Student: What is the target, and how does the starting design sit on it?

Tutor: The target is a coenzyme PQQ synthesis D family protein from Paenibacillus, possibly a single domain of it.

Target: MKYEKNHFVQLRVISGKTYAVHNNDVYLFDEVEEAIWKLIDSDTTEEQIATIISNKYQVPFEEVHQDVREYLTELFHANMIEKVN

Starting binder: QIFRFRFRDEDLERLLEILERLQREAARQREEGEEGGERFAIARMFTDEELRIFVRYLDQFEEHGLSISELLELVKAVLAQQQ

All structures and binding effects here are computed, not measured. The binder's first strand pairs with the target's backbone from Asn24 to Leu28, while its fourth helix lies across the target's sheet, near Ile14, Tyr19 and Val21. Each step alters the template, our best binder so far. Substituted residues are the binder's, and their contact partners are the target's.

Student: We begin with serine in place of Gln1, isoleucine in place of Phe5 and asparagine in place of Gln82. Gln1 grazes Glu33, Phe5 pairs with and packs against Val26, and Gln82 hydrogen-bonds to Asn24.

Tutor: Predicted affinity rises, making this the template. Ile5 keeps only the backbone pairing, Asn82 still bonds to Asn24, and Ser1 barely reaches the target. Isoleucine's preference for strands may help, but no substitution is isolated.

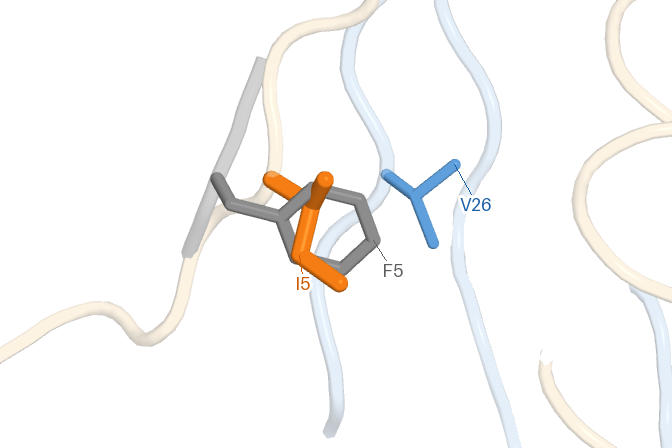
Isoleucine in place of Phe5 beside Val26, with the old side chain gray, the new one orange and target residues blue. Here and below, any dashes link polar atoms that lie close in one sampled model; the description keeps to bonds found in a majority of the models.

Student: What about valine in place of both Ile2 and Leu74? Ile2 touches the target's Tyr27, Glu74 and Leu75; the binder's Leu74 touches Ile14, Tyr19 and Val26.

Tutor: Predicted affinity holds level, so the template stays. Val2 trades Leu75 for Tyr71, and Val74 loses Ile14. Both sites apparently tolerate a smaller hydrophobic residue.

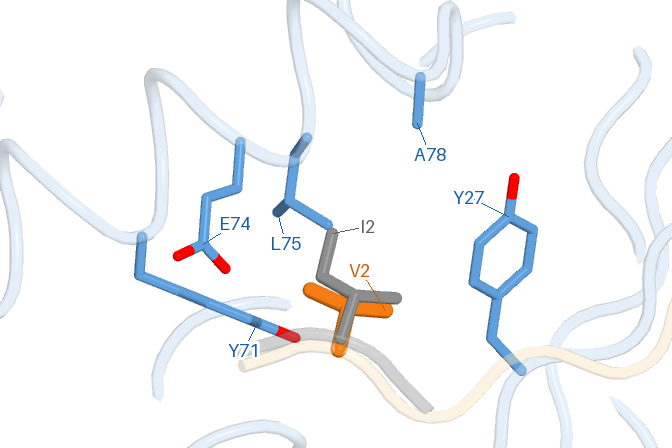
Valine in place of Ile2, with the target's Tyr27, Tyr71, Glu74 and Leu75.

Student: Take serine in place of Arg6, which salt-bridges to Asp25, and tyrosine in place of Phe7, which bonds to Asn24 through its backbone and packs against Val26.

Tutor: The predicted effect is strongly negative, and no reliable pose emerges. Serine cannot supply the charge, and tyrosine's hydroxyl may suit the hydrophobic contact poorly; either could be responsible.

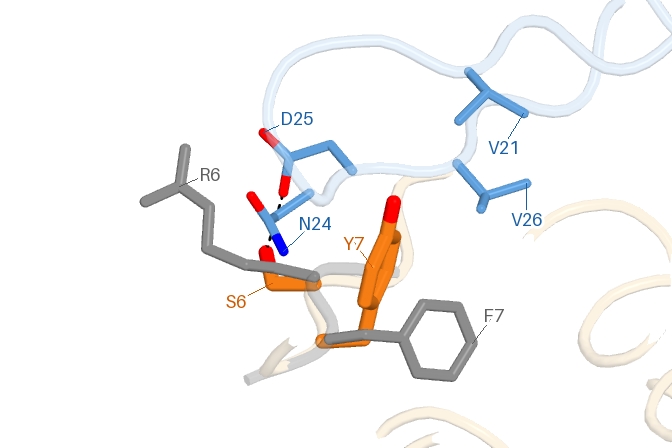
Serine in place of Arg6 and tyrosine in place of Phe7, near the target's Asn24, Asp25 and Val26.

Student: And glycine in place of His64, with isoleucine in place of Leu66? His64 now has no stable contact, and Leu66 brushes Lys17 and Tyr19.

Tutor: The predicted effect is positive, and both carry forward. Their own contacts are faint, but the binder's Gly65 gains a backbone hydrogen bond to Lys17. Glycine's flexibility may let this turn settle closer.

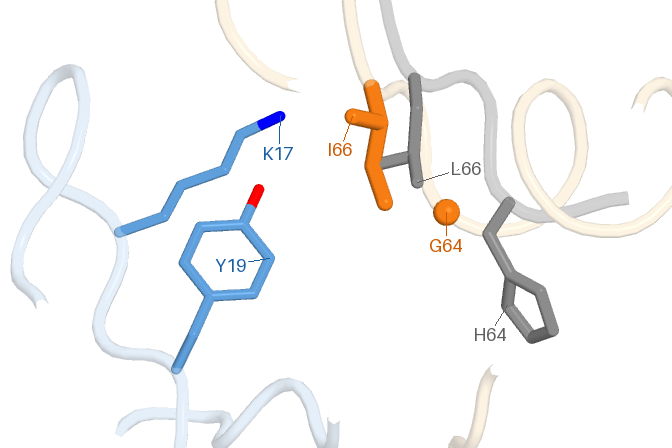
Glycine in place of His64 and isoleucine in place of Leu66, near the target's Lys17 and Tyr19.

Student: Next is methionine in place of Ile2, which now touches Tyr27, Tyr71, Glu74 and Leu75. With it comes arginine in place of Gln81, which packs against Gln10 and Val21 and bonds to the backbones of Phe8, Val21 and Asn23.

Tutor: Predicted affinity rises, giving a new template. Met2 meets the same partners, perhaps fitting them more flexibly. Arg81 bonds to Asn23 and Asn24, while the binder's Asn82 lets go of Asn24. These contacts don't clearly explain the gain.

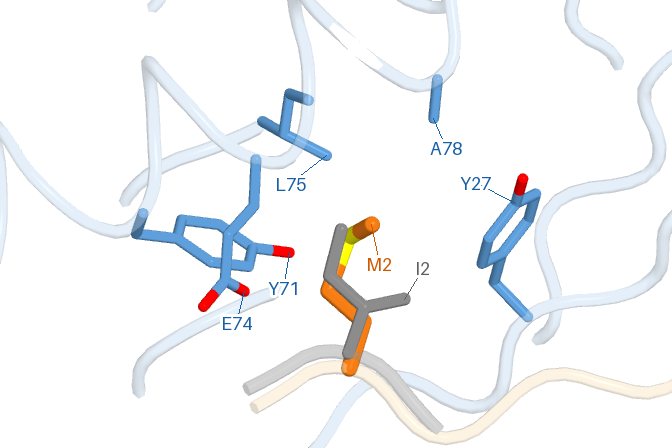
Methionine in place of Ile2, among the target's Tyr27, Tyr71, Glu74 and Leu75.

Student: How about leucine in place of Phe3, which pairs with and packs against Leu28, and glutamate in place of Ala27, which has no lasting contact?

Tutor: Predicted affinity falls. Leu3 touches Asp25 and Tyr27 instead, and Glu27 stays off the interface. Losing the backbone bond to Leu28 probably frays the strand pairing.

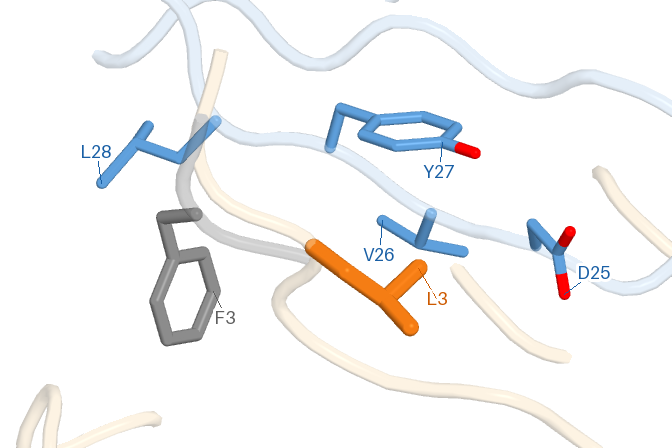
Leucine in place of Phe3, along the target's Asp25 to Leu28.

Student: Consider phenylalanine in place of Arg8, which grazes Asn24, and asparagine in place of Gly65, whose backbone bonds to Lys17.

Tutor: The predicted effect is heavily negative, with no dependable pose. An exposed hydrophobic ring or a stiffer turn could be the cause; this step cannot separate them.

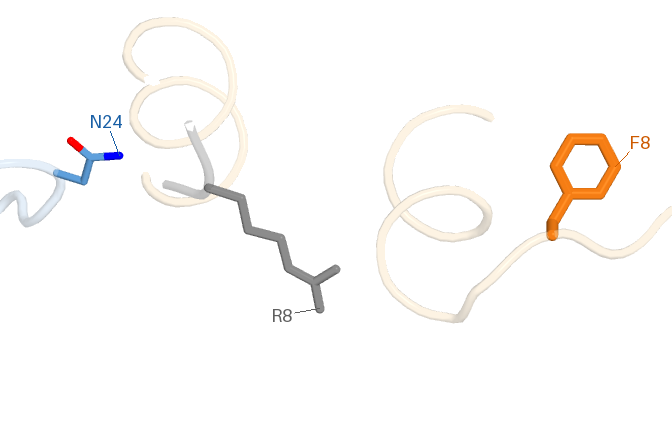
Phenylalanine in place of Arg8 near the target's Asn24, with the variant overlaid on the earlier pose.

Student: Then aspartate in place of Glu70, and glutamate in place of Ala80? Glu70 packs against Ile14, hydrogen-bonds to Ser15 and salt-bridges to Lys17; Ala80 touches nothing steadily.

Tutor: Predicted affinity is essentially unchanged, and neither is kept. The shorter Asp70 retains Ile14 and Ser15 but loses Lys17, while Glu80 gains a salt bridge to Arg12. Loss and gain may cancel.

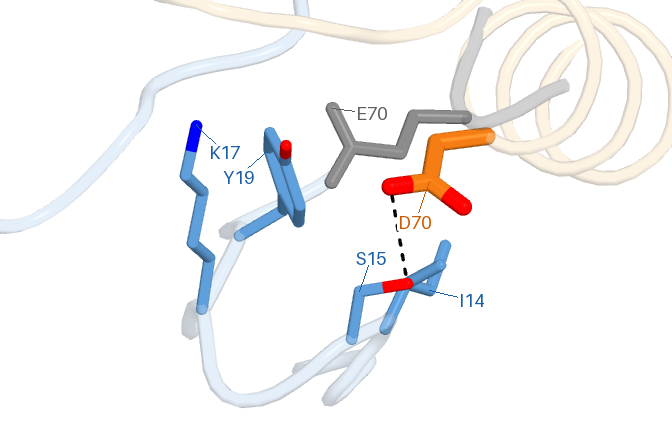
Aspartate in place of Glu70, near the target's Ile14, Ser15 and Lys17.

Student: Now asparagine in place of Gly65 again, with tyrosine in place of Arg81. Gly65 bonds to Lys17, and Arg81 to Asn23 and Asn24.

Tutor: The predicted effect is positive, so this becomes the template. Asn65 keeps the Lys17 bond. Tyr81 bonds to the backbones of Phe8 and Asn23 and packs against both, plus Gln10, Val21 and His22, while the binder's Asn82 regains Asn24. A ring with a polar tip plausibly suits this mixed surface, though it isn't tested alone. Asn65 is evidently tolerable, which casts suspicion on phenylalanine at binder position 8.

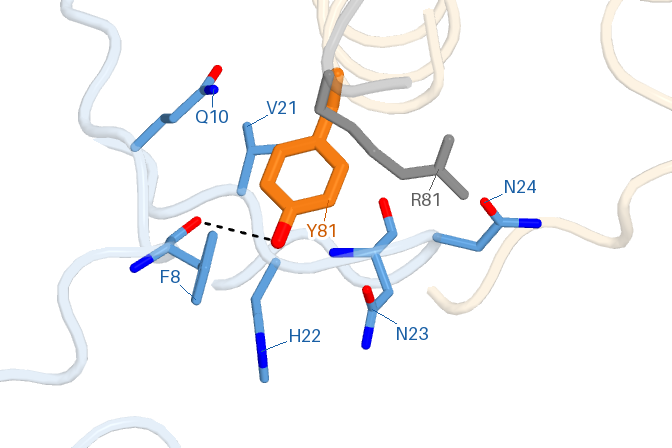
Tyrosine in place of Arg81, among the target's Phe8, Gln10, Val21, His22 and Asn23.

Student: What of leucine in place of Arg6, isoleucine in place of Leu74 and alanine in place of Val78? Arg6 salt-bridges to Asp25, Leu74 covers Ile14, Tyr19 and Val26, and Val78 rests on Asn24.

Tutor: Predicted affinity falls sharply. Leu6 packs without a salt bridge, Ile74 misses Ile14, Ala78 hardly touches, and the binder's Glu70 loses its Ser15 bond. Val74 also missed Ile14 without apparent cost, so the other losses are likelier causes.

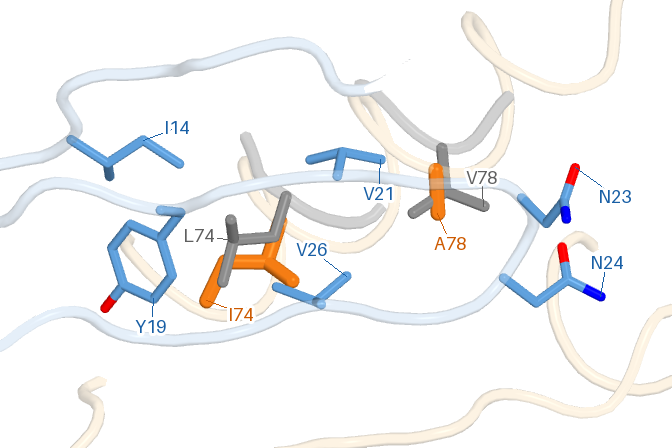
Isoleucine in place of Leu74 and alanine in place of Val78, near the target's Ile14, Tyr19, Asn24 and Val26.

Student: Suppose we put methionine in place of Phe7, which touches Asn24 and Val26, and glutamine in place of Glu70, which bonds to Ser15 and Lys17.

Tutor: That has a large negative predicted effect. Met7 keeps the backbone bonds but loses Val26. Gln70 packs against Ile14 and Ser15 without either polar bond, and the binder's Asn65 releases Lys17. Both the strand and the helix probably loosen.

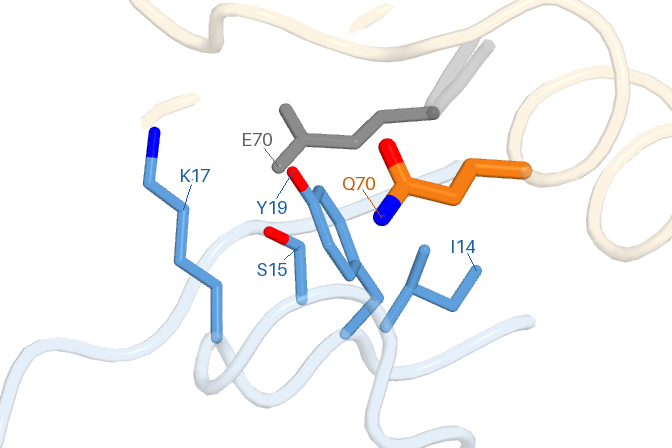
Glutamine in place of Glu70, near the target's Ile14, Ser15 and Lys17.

Student: And histidine in place of Arg4, which lies against Asp25 and Tyr27, with glycine in place of Leu12, which skims Asn24?

Tutor: Predicted affinity falls steeply, and the pose is uncertain. Histidine lacks arginine's reach, and glycine may destabilize the binder's first helix.

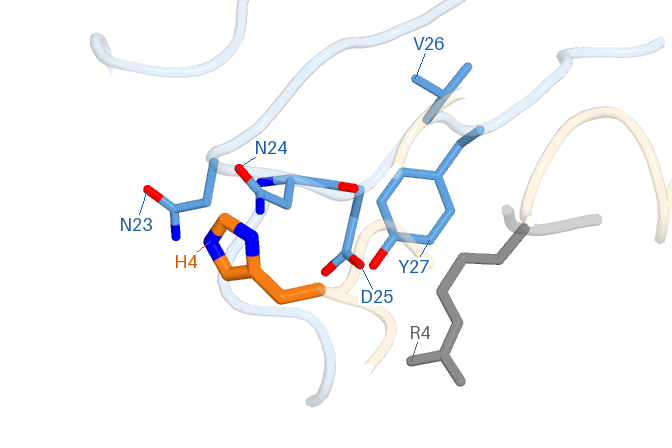
Histidine in place of Arg4 near the target's Asp25 and Tyr27, with the variant overlaid on the earlier pose.

Student: Another step puts tyrosine in place of Ile5, whose backbone pairs with Val26, and serine in place of Leu12, that light contact with Asn24.

Tutor: The predicted effect is severely negative, without a trustworthy pose. The starting design accommodates a ring at position 5, so size alone seems insufficient. Both replacements of Leu12 accompany large falls, hinting that it supports the binder's fold.

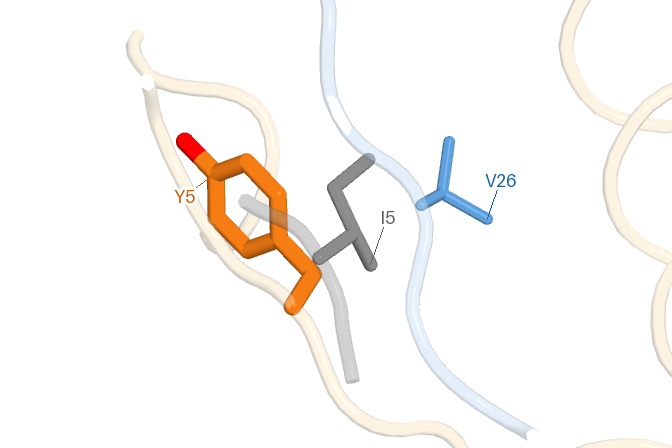
Tyrosine in place of Ile5, beside the target's Val26.

Student: What about tryptophan in place of both Met2 and Phe7? Met2 touches Tyr27, Tyr71, Glu74 and Leu75; Phe7 touches Asn24 and Val26.

Tutor: Predicted affinity falls a long way. The binder shifts, with Trp2 reaching Ala78 but losing Tyr71 and Leu75, and Trp7 leaving Val26. One or both rings are probably too bulky.

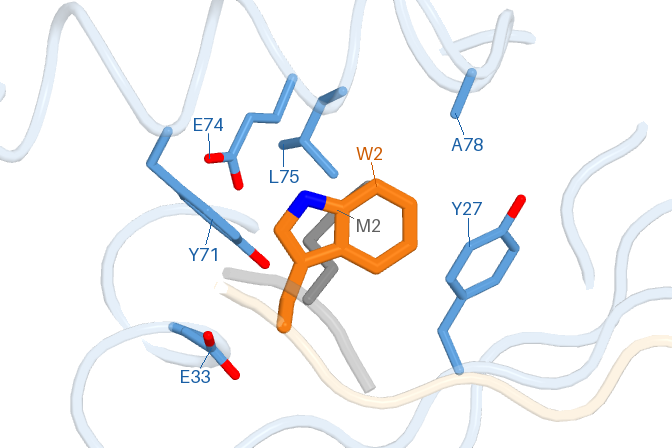
Tryptophan in place of Met2, near the target's Tyr27, Tyr71, Glu74, Leu75 and Ala78.

Student: Take histidine in place of Arg6, and tyrosine in place of both Asp9 and Glu70. The old residues bond to Asp25, to Asn24, and to Ser15 and Lys17, respectively.

Tutor: The predicted effect is strongly negative. His6 hydrogen-bonds to Asp25, and the binder's Arg4 takes over the salt bridge, but Tyr9 only grazes Asn24 and Tyr70 merely packs against Ile14 and Lys17. Packing seems a poor replacement for those polar bonds.

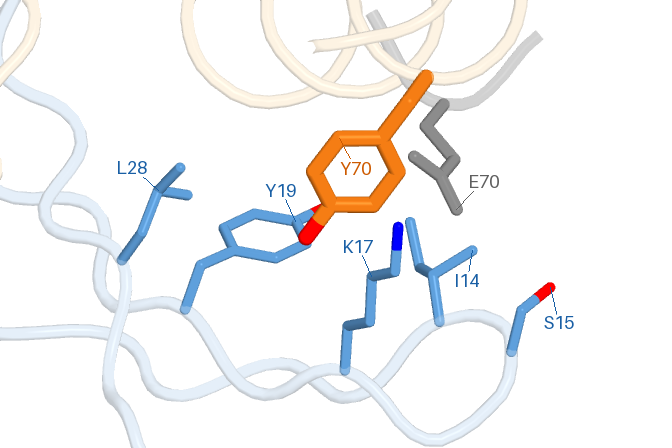
Tyrosine in place of Glu70, near the target's Ile14, Ser15 and Lys17.

Student: How does valine in place of Ile66 fare, with methionine in place of Val78? Ile66 brushes Lys17 and Tyr19, and Val78 rests on Asn24.

Tutor: Predicted affinity falls greatly. Val66 brushes only Tyr19, and Met78 still meets Asn24, but the binder's Tyr81 loses Val21 and His22, and its Glu70 loses the Ser15 bond. The longer methionine may nudge the helix aside.

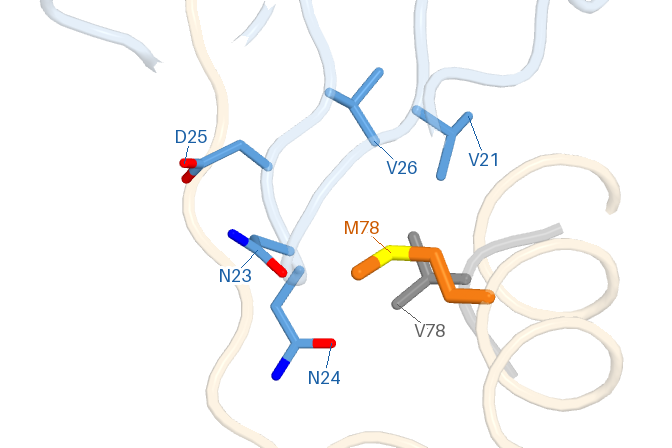
Methionine in place of Val78, near the target's Val21, Asn23 and Asn24.

Student: And leucine in place of Arg4, which touches Asp25 and Tyr27, with tyrosine in place of Leu74, which touches Ile14, Tyr19 and Val26?

Tutor: Here the predicted effect is very negative. Leu4 keeps only Tyr27, and Tyr74 loses Ile14. The binder's Asn65 and Glu70 also lose their bonds to Lys17 and Ser15, respectively, suggesting that the ring props the helix away.

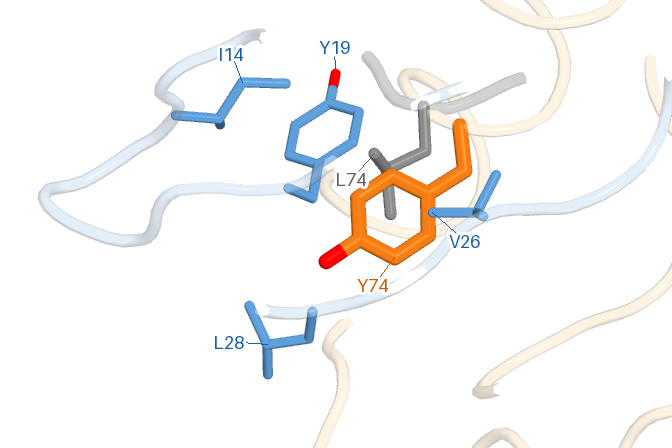
Tyrosine in place of Leu74, near the target's Ile14, Tyr19 and Val26.

Student: Which design is best overall?

Tutor: The template carrying Ser1, Met2, Ile5, Gly64, Asn65, Ile66, Tyr81 and Asn82. Its predicted affinity is far above the start's, and its interface is confidently modelled.

Final binder: SMFRIRFRDEDLERLLEILERLQREAARQREEGEEGGERFAIARMFTDEELRIFVRYLDQFEEGNISISELLELVKAVLAYNQ

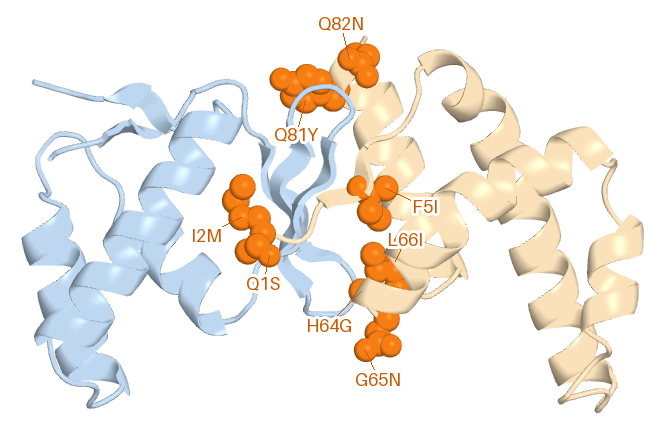
The final complex, with the target pale blue, the binder pale orange and side chains that differ from the start as orange spheres.

Student: So what does this target want?

Tutor: The predictions favor unbroken backbone pairing with the target's Asn24, Val26 and Leu28. Along that edge, the binder does best with methionine at 2, phenylalanine at 3 and 7, arginine at 4 and 6 near the target's Asp25, and aspartate at 9.

Across the sheet, they favor a binder turn that bonds to the target's Lys17, an acid at 70 bonding to the target's Ser15, modest aliphatic residues at 74 and 78, and tyrosine at 81.

They disfavor tryptophan at binder positions 2 and 7, rings at 8, 70 and 74, and loss of the binder's Leu12. Because substitutions come in groups, each single-position preference remains an inference.